# Editing a minibinder against a cyanobacterial HEPN domain protein

## The starting complex

The starting design was a 90-residue minibinder that laid its third and fourth helices against a HEPN domain-containing protein from the Cyanobacteriota/Melainabacteria group. Every structure and binding outcome described here was computed, and none was measured.

Target sequence: MAVDRKIMAKTYRLKSDESYKAACKSLDEQMYRAVCNRSWYAVMQIITAATYEDLTEVPVPADGKPNWKHERQSSLFRFLAKKHQLPKEQRGLAAEIDIMRERRNDADYVSPNERHANAQSAKRSLETAEKVRAAIFKLIGNRWDAHVQTVLAKDISNG

Starting binder: MPLTPEQERILTDVARDVLANYRDIDERLAYRIARRNGVPDDVLDDIADVALLIGLLYKDAIDSGADSDEARRQAYNAMLAQFRRVLRQQ

Structure prediction before any mutation:
């Protein structure tokens, strides 16, 4: 059973777009834990999209869901950043990916003190999501744009 | 340019050792496996990076309950494909 990697990459990119938009709306509504949660998923989903598009030898499970742990996302980003020789400041985003994952974990965990229920933490996670997404778009965005345009044209003509 | 038989042997030995030692795979072990199997210094870092990443993905797949024979074949093939890509870029 073969999965179309370009379609899956597009699917995860679109999921990341929705997650990022939800994070922005959540910040506008001062729902800071939701910002941390949605920002994390926006990052996780864009890195997954890039992995399917650019690391074509990595297995794709039949159901289209990655079977690797969330903590691998920073390692996948480091690999992609090294492979494509990203600028030094953008390579440092891998550490921020680990930090925002911890913020999301803490936001989901029941705690006596809500240390991530504040605007500063939420804004930092959203900024990291923005930067990681921009870096990934720079790496492989032209391939996505061409493929996405073809898929969208077919979808529109059918319906 | 096709890889030499010696290059292919080195890469397959690295892949086998990574999969055999997946439970303990980390940055240090991946570099040690690549070096002891004869990976040349000029590509050692790149090969070890591939070995580590795919070894960890394999470990995660096993830990998630994936079929071990299928996960092993996929990781083996993925490592070799990426290893060959690294060497062809030299």

Along binder helix 3, D46 and D49 formed salt bridges with target K82, while V50, L53, L56 and L57 covered target F79, L76, R72 and W68. Binder D60 paired with target R72, and binder D63 with target K69. Helix 4 lay along a target loop containing E57 and P59.

Each round edited the best design so far, the incumbent, and was judged against it.

## Binder helix 3 and the target's basic and aromatic face

Round 1 made S64A, and predicted binding stayed put. Serine and alanine both only grazed target N67, so the hydroxyl seemed to contribute little in this pose. The starting design remained the incumbent.

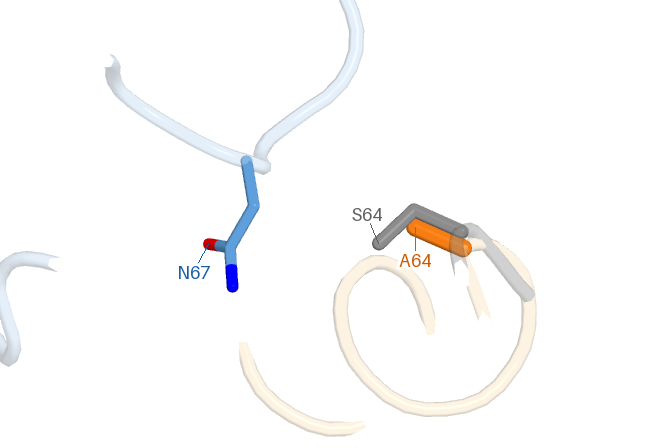
S64A beside target N67, with the old side chain in gray, the new one in orange and target residues in blue. The close-ups each come from a single predicted structure, whose polar contacts are dashed; some don't hold up in repeat predictions, and the text doesn't count them.

When the binder carried D60S and A61L in round 2, its predicted affinity fell sharply. Binder D60 had rested against target W68, K69 and R72, hydrogen-bonding to the K69 backbone and forming a salt bridge with R72, whereas binder A61 had only brushed target N67. The variant could not be placed reliably. Serine cannot supply the charge, although the larger leucine may also have interfered.

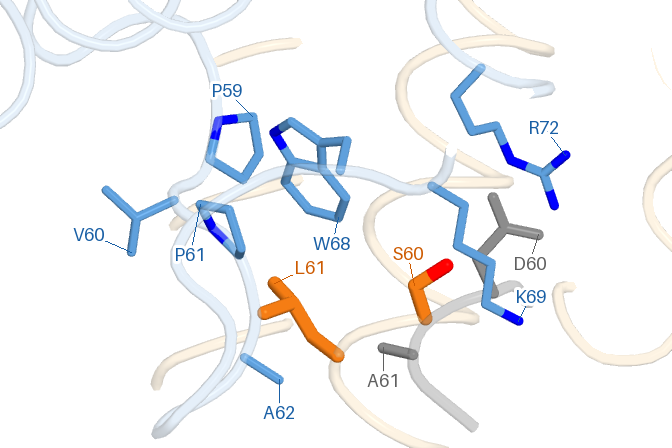
D60S and A61L with target P59, V60, W68, K69 and R72.

Swapping in L53F and L56F in round 3 left a weaker predicted binder. Binder L53 had nestled against target L76 and F79, and binder L56 against target R72. With two rigid rings in their place, the binding mode became uncertain. Crowding was a plausible cause, but it could not be assigned to either position.

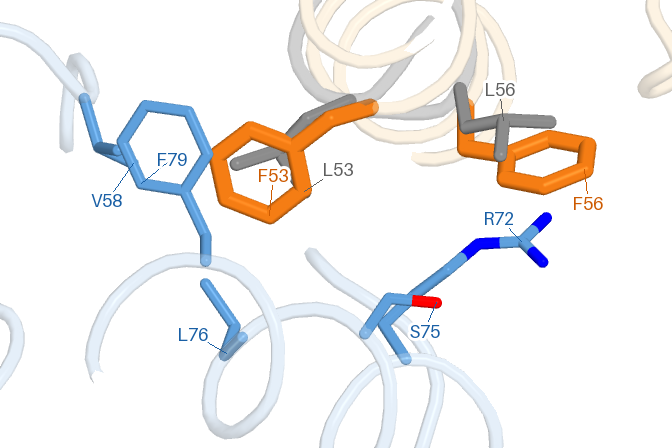
L53F and L56F with target R72, S75, L76 and F79.

Next to the incumbent, the D60T and A66G variant of round 4 was predicted to bind far worse. No dependable pose emerged. Threonine kept a polar group at binder position 60 but no charge to offer target R72. Binder A66, in a loop, had scarcely reached target N67, making the lost aspartate the likelier cause.

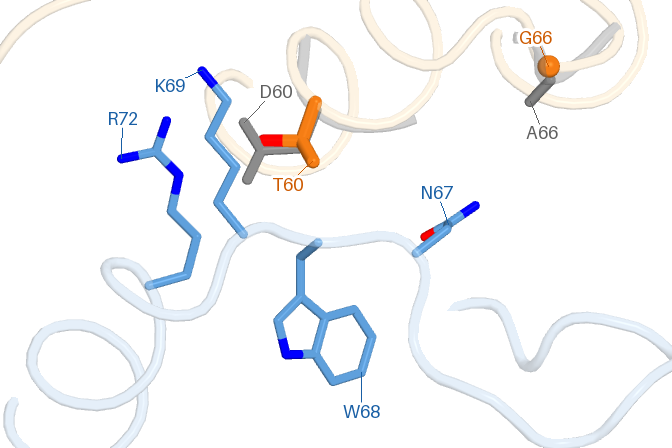
D60T and A66G, laid onto the earlier pose, with target N67, W68, K69 and R72.

Round 5 combined D45S with D60S, giving what was probably a much worse binder. Binder D45 had been only marginally in touch with target K82, yet the complex again lacked a clear arrangement. Three different companion edits had now accompanied the loss of binder D60 with the same result, which pointed to the aspartate.

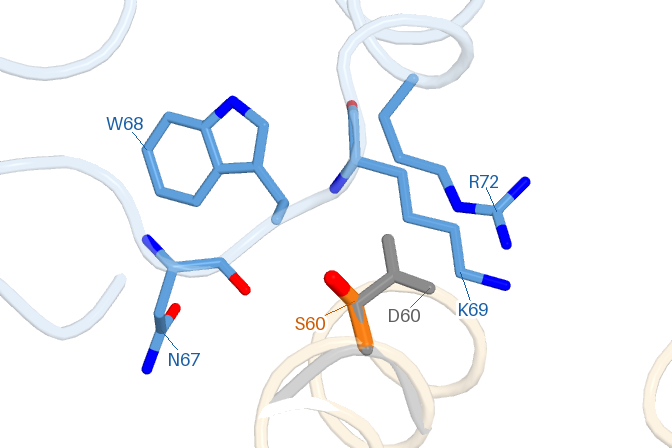
D60S, laid onto the earlier pose, with target N67, W68, K69 and R72.

Carrying V50T and D60E, the binder of round 6 was predicted to be far stronger than the incumbent. Threonine, similar in shape to valine, still lay against target F79. The longer glutamate kept the salt bridge to target R72 but gave up the aspartate's other contacts. The pose shifted: binder D46 settled against target K82, binder D49 paired with target R78, and binder I54 reached target F79, while binder Q82 lost its hydrogen bond to target E57. Neither edit could be credited alone, and both were carried forward.

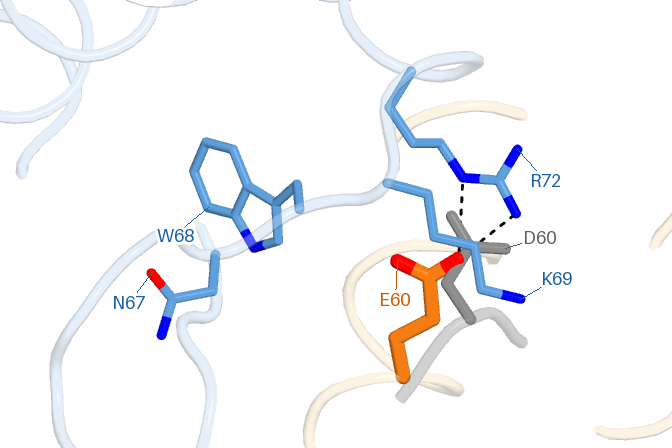
D60E with target N67, W68, K69 and R72.

With L57W and E60Q in round 7, computed binding went down steeply. Binder L57 had fitted against target V58 and W68, where tryptophan may have been too large. Glutamine retained the shape of binder E60 without its charge for target R72. Either change could explain why the model found no convincing placement.

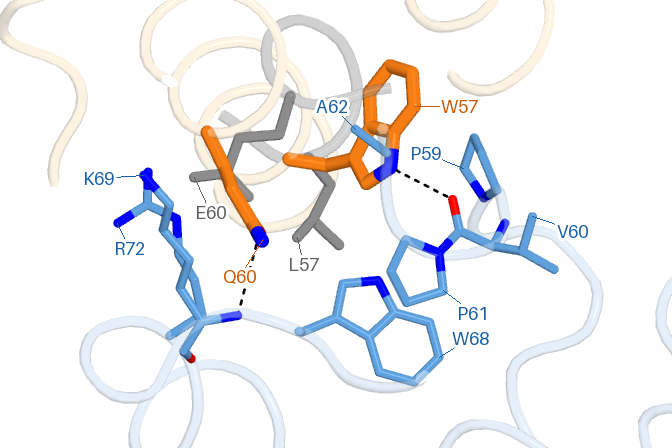
L57W and E60Q with target P59, V60, W68, K69 and R72.

When the binder carried E60K alone in round 8, its expected affinity fell a long way, and the pose became unreliable. This round isolated binder position 60. Lysine replaced the partner of target R72 with a positive charge, which that arginine and nearby target K69 would presumably repel.

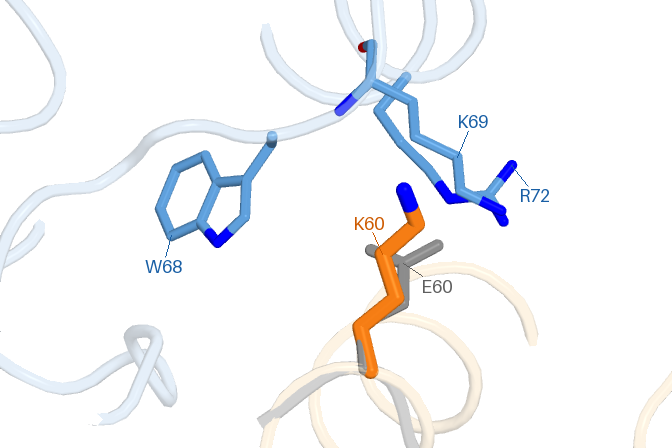
E60K, laid onto the earlier pose, with target W68, K69 and R72.

## The binder's contacts around target K83 and R72

Swapping in Q82E in round 9 produced a stronger predicted binder. In helix 4, binder Q82 had leaned on target F79 and hydrogen-bonded to its backbone. Glutamate stayed against F79 and also reached target K83, forming a salt bridge that probably accounted for the gain. Binder Q74 acquired a hydrogen bond to the target V60 backbone, and binder N77 met target E57, although the contacts newly made by binder D46, D49 and I54 in round 6 disappeared. This variant became the incumbent.

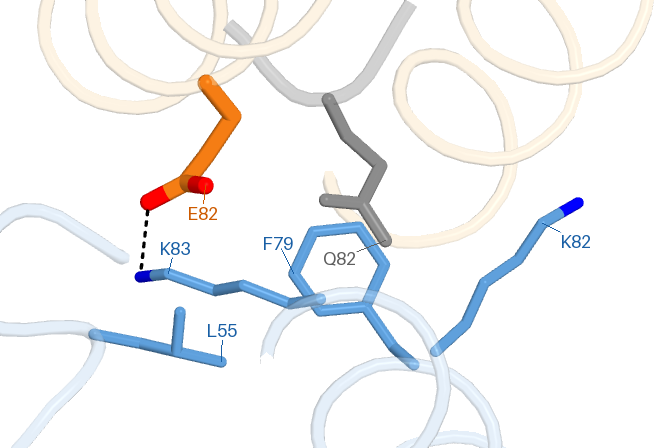
Q82E with target L55, F79, K82 and K83.

Against that incumbent, the E60D and E82N variant of round 10 bound far worse in the prediction. Aspartate kept the salt bridge to target R72 and regained target W68 and the hydrogen bond to the target K69 backbone. Asparagine, shorter and neutral, lost the bridge to target K83 and only skimmed target L55, E57 and F79. Binder A75 and N77 also left the target loop. The contacts therefore implicated E82N more than E60D.

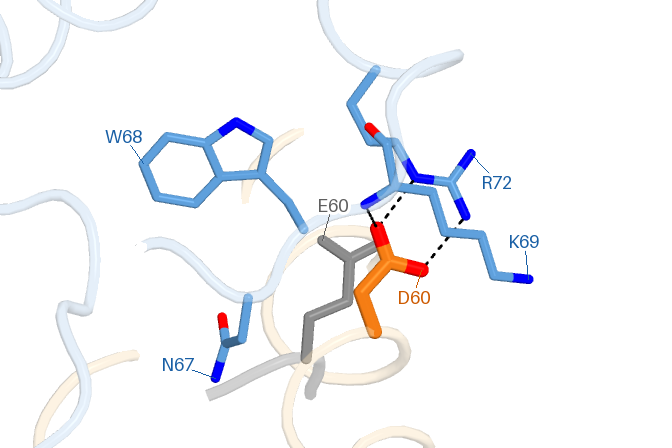
E60D with target N67, W68, K69 and R72.

Round 11 paired E60L with A66G, and the result was probably a much poorer binder. Binder E60 had touched target K69 and paired with target R72, while binder A66 had made only glancing contact with target V60 and A62. The variant had no well-defined pose, suggesting that hydrophobic bulk could not stand in for the carboxylate.

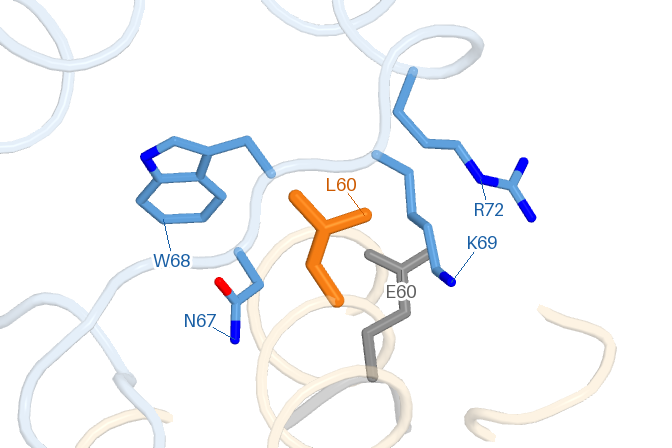
E60L with target N67, W68, K69 and R72.

Carrying L57E and E60R, the binder of round 12 was expected to be far weaker than the incumbent. Binder L57 had sat among target V58, W68 and R72, a largely nonpolar setting for a glutamate, and the new arginine put a like charge beside target R72. The model could not position the variant with confidence, and an acid at binder position 57 did not rescue the charge reversal at 60.

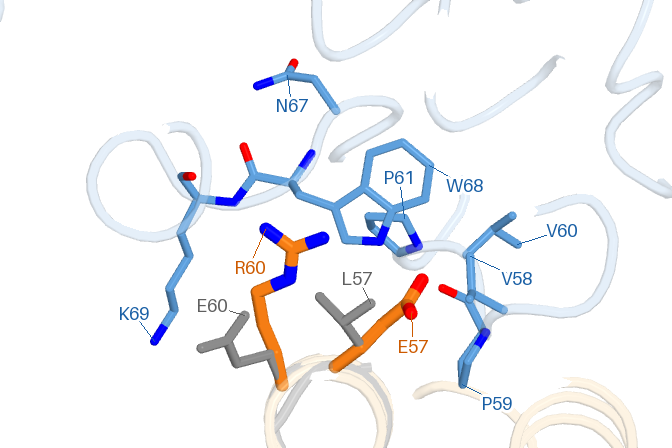
L57E and E60R, laid onto the earlier pose, with target V58, W68 and K69.

With E60D and A81T in round 13, predicted binding went up. Aspartate again kept the salt bridge to target R72 and added contact with target W68 and a hydrogen bond to the target K69 backbone. Binder A81 had had no steady partner, and threonine only just reached target E57. Binder E82 lost some contact with target K83 but kept its salt bridge. The gain could not be divided between the edits, though it strengthened the case against E82N in round 10. Both edits entered the incumbent.

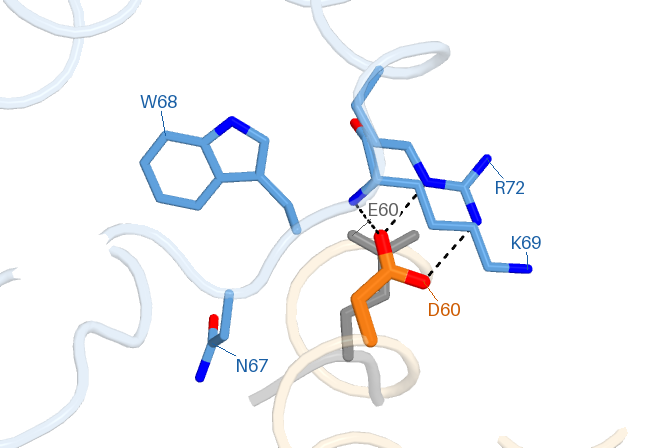
E60D with target N67, W68, K69 and R72.

## Binder helix 4 and the target loop

When the binder carried L56W and R85F in round 14, its predicted affinity held roughly steady. Tryptophan lay against target R72 as leucine had, so binder position 56 could accommodate a ring, which made L53F the more suspect edit of round 3. Phenylalanine kept binder R85's contact with target K83 while removing a like-charge pairing, but binder S64 lost a hydrogen bond to target N67. The incumbent was retained.

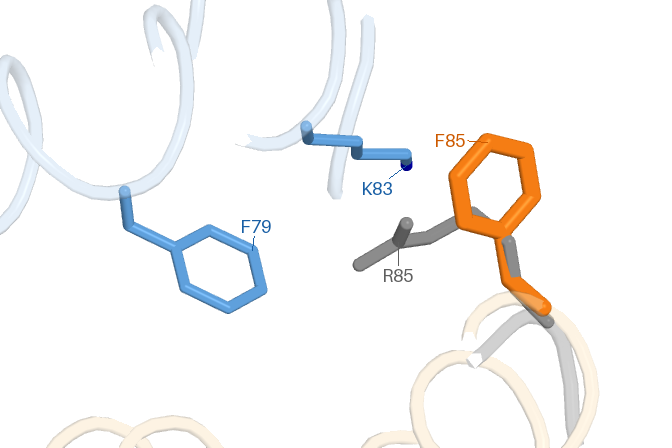
R85F with target F79 and K83.

Swapping in E82S in round 15 left the binder weaker by prediction. Binder E82 had touched target L55 and F79 and paired with target K83, whereas serine only hydrogen-bonded to target E57. Binder R85 gained a salt bridge to that same E57, but binder S64, Q74 and A75 lost contacts. Together with Q82E, this single edit suggested that the position needed both reach and negative charge.

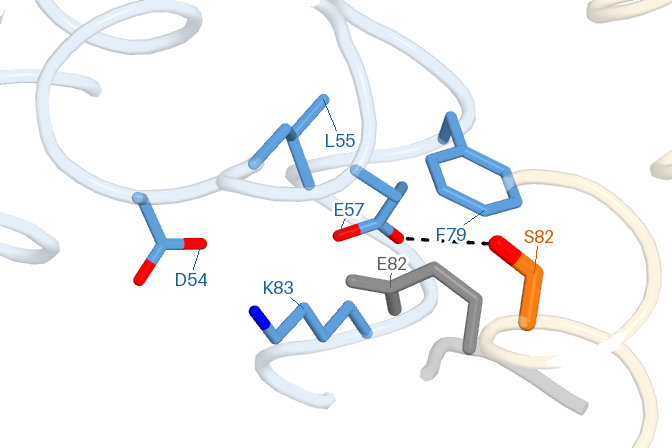
E82S with target L55, E57, F79 and K83.

Next to the incumbent, the A61L and R85M variant of round 16 was computed to bind worse. Binder A61 had lightly touched target P59 and N67, while leucine pressed against target P59, V60 and P61. Methionine hardly reached target K83, which the arginine had contacted. Binder L57 and A78 both lost target V58, so the leucine may have wedged the loop away, although its effect was not isolated. Neither edit was kept.

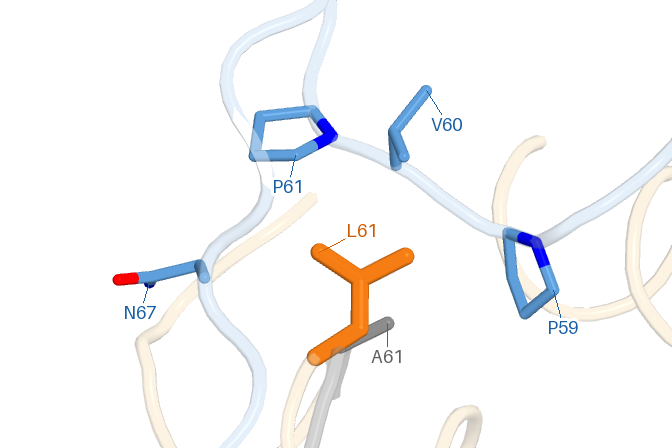
A61L with target P59, V60, P61 and N67.

Round 17 introduced N77R and T81K, probably a neutral change. Arginine kept the asparagine's contact with target E57 and added a salt bridge. Lysine exchanged the threonine's faint contact with that glutamate for a hydrogen bond to target T56. The contacts did not explain why these additions brought no predicted gain, and the incumbent stood.

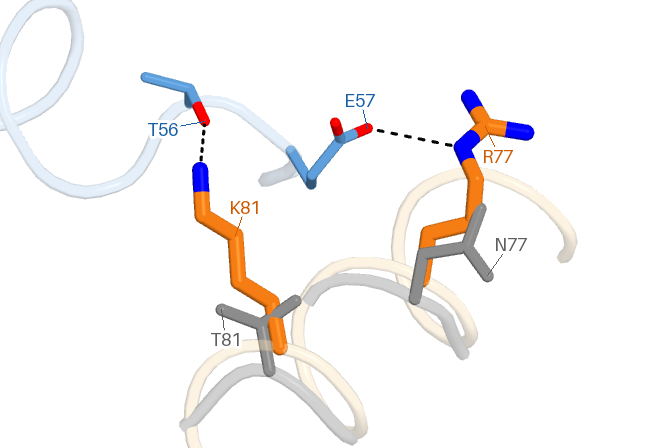
N77R and T81K with target T56 and E57.

## The resulting complex

The best design was that of round 13. It differed from the start by V50T, A81T and Q82E, with binder position 60 back at aspartate. It was predicted to bind far better than the starting design, through a confidently modelled interface.

Final binder: MPLTPEQERILTDVARDVLANYRDIDERLAYRIARRNGVPDDVLDDIADTALLIGLLYKDAIDSGADSDEARRQAYNAMLTEFRRVLRQQ

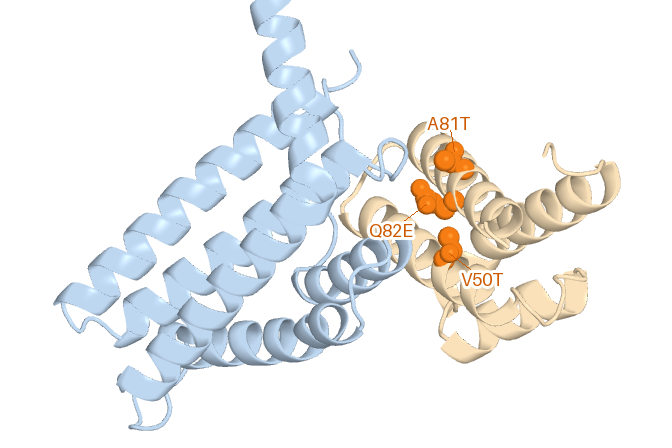
The whole final complex, with the target in pale blue, the binder in pale orange and the side chains that differ from the start as orange spheres.

## What this target wants from a binder

The predictions favored two acidic anchors. Binder position 60 needed aspartate or glutamate opposite target R72, with aspartate also reaching the target K69 backbone. Every variant with a neutral or positive residue there fared far worse. Binder position 82 did best with glutamate, which could lie against target F79 and pair with target K83. Glutamine and serine did less well, as did the variant containing asparagine.

Between these anchors, the favored designs kept leucines at binder positions 53 and 57, covering target L76, F79, V58 and W68, with threonine at 50 against target F79. Small residues at binder positions 61, 75 and 78 accompanied a close fit to the target loop. Binder positions 56, 77, 81 and 85 tolerated some substitution.

The predictions argued most firmly against removing either anchor's charge. More tentatively, because these edits came in pairs, they disfavored extra bulk at binder positions 53, 57 and 61, and an acid at 57.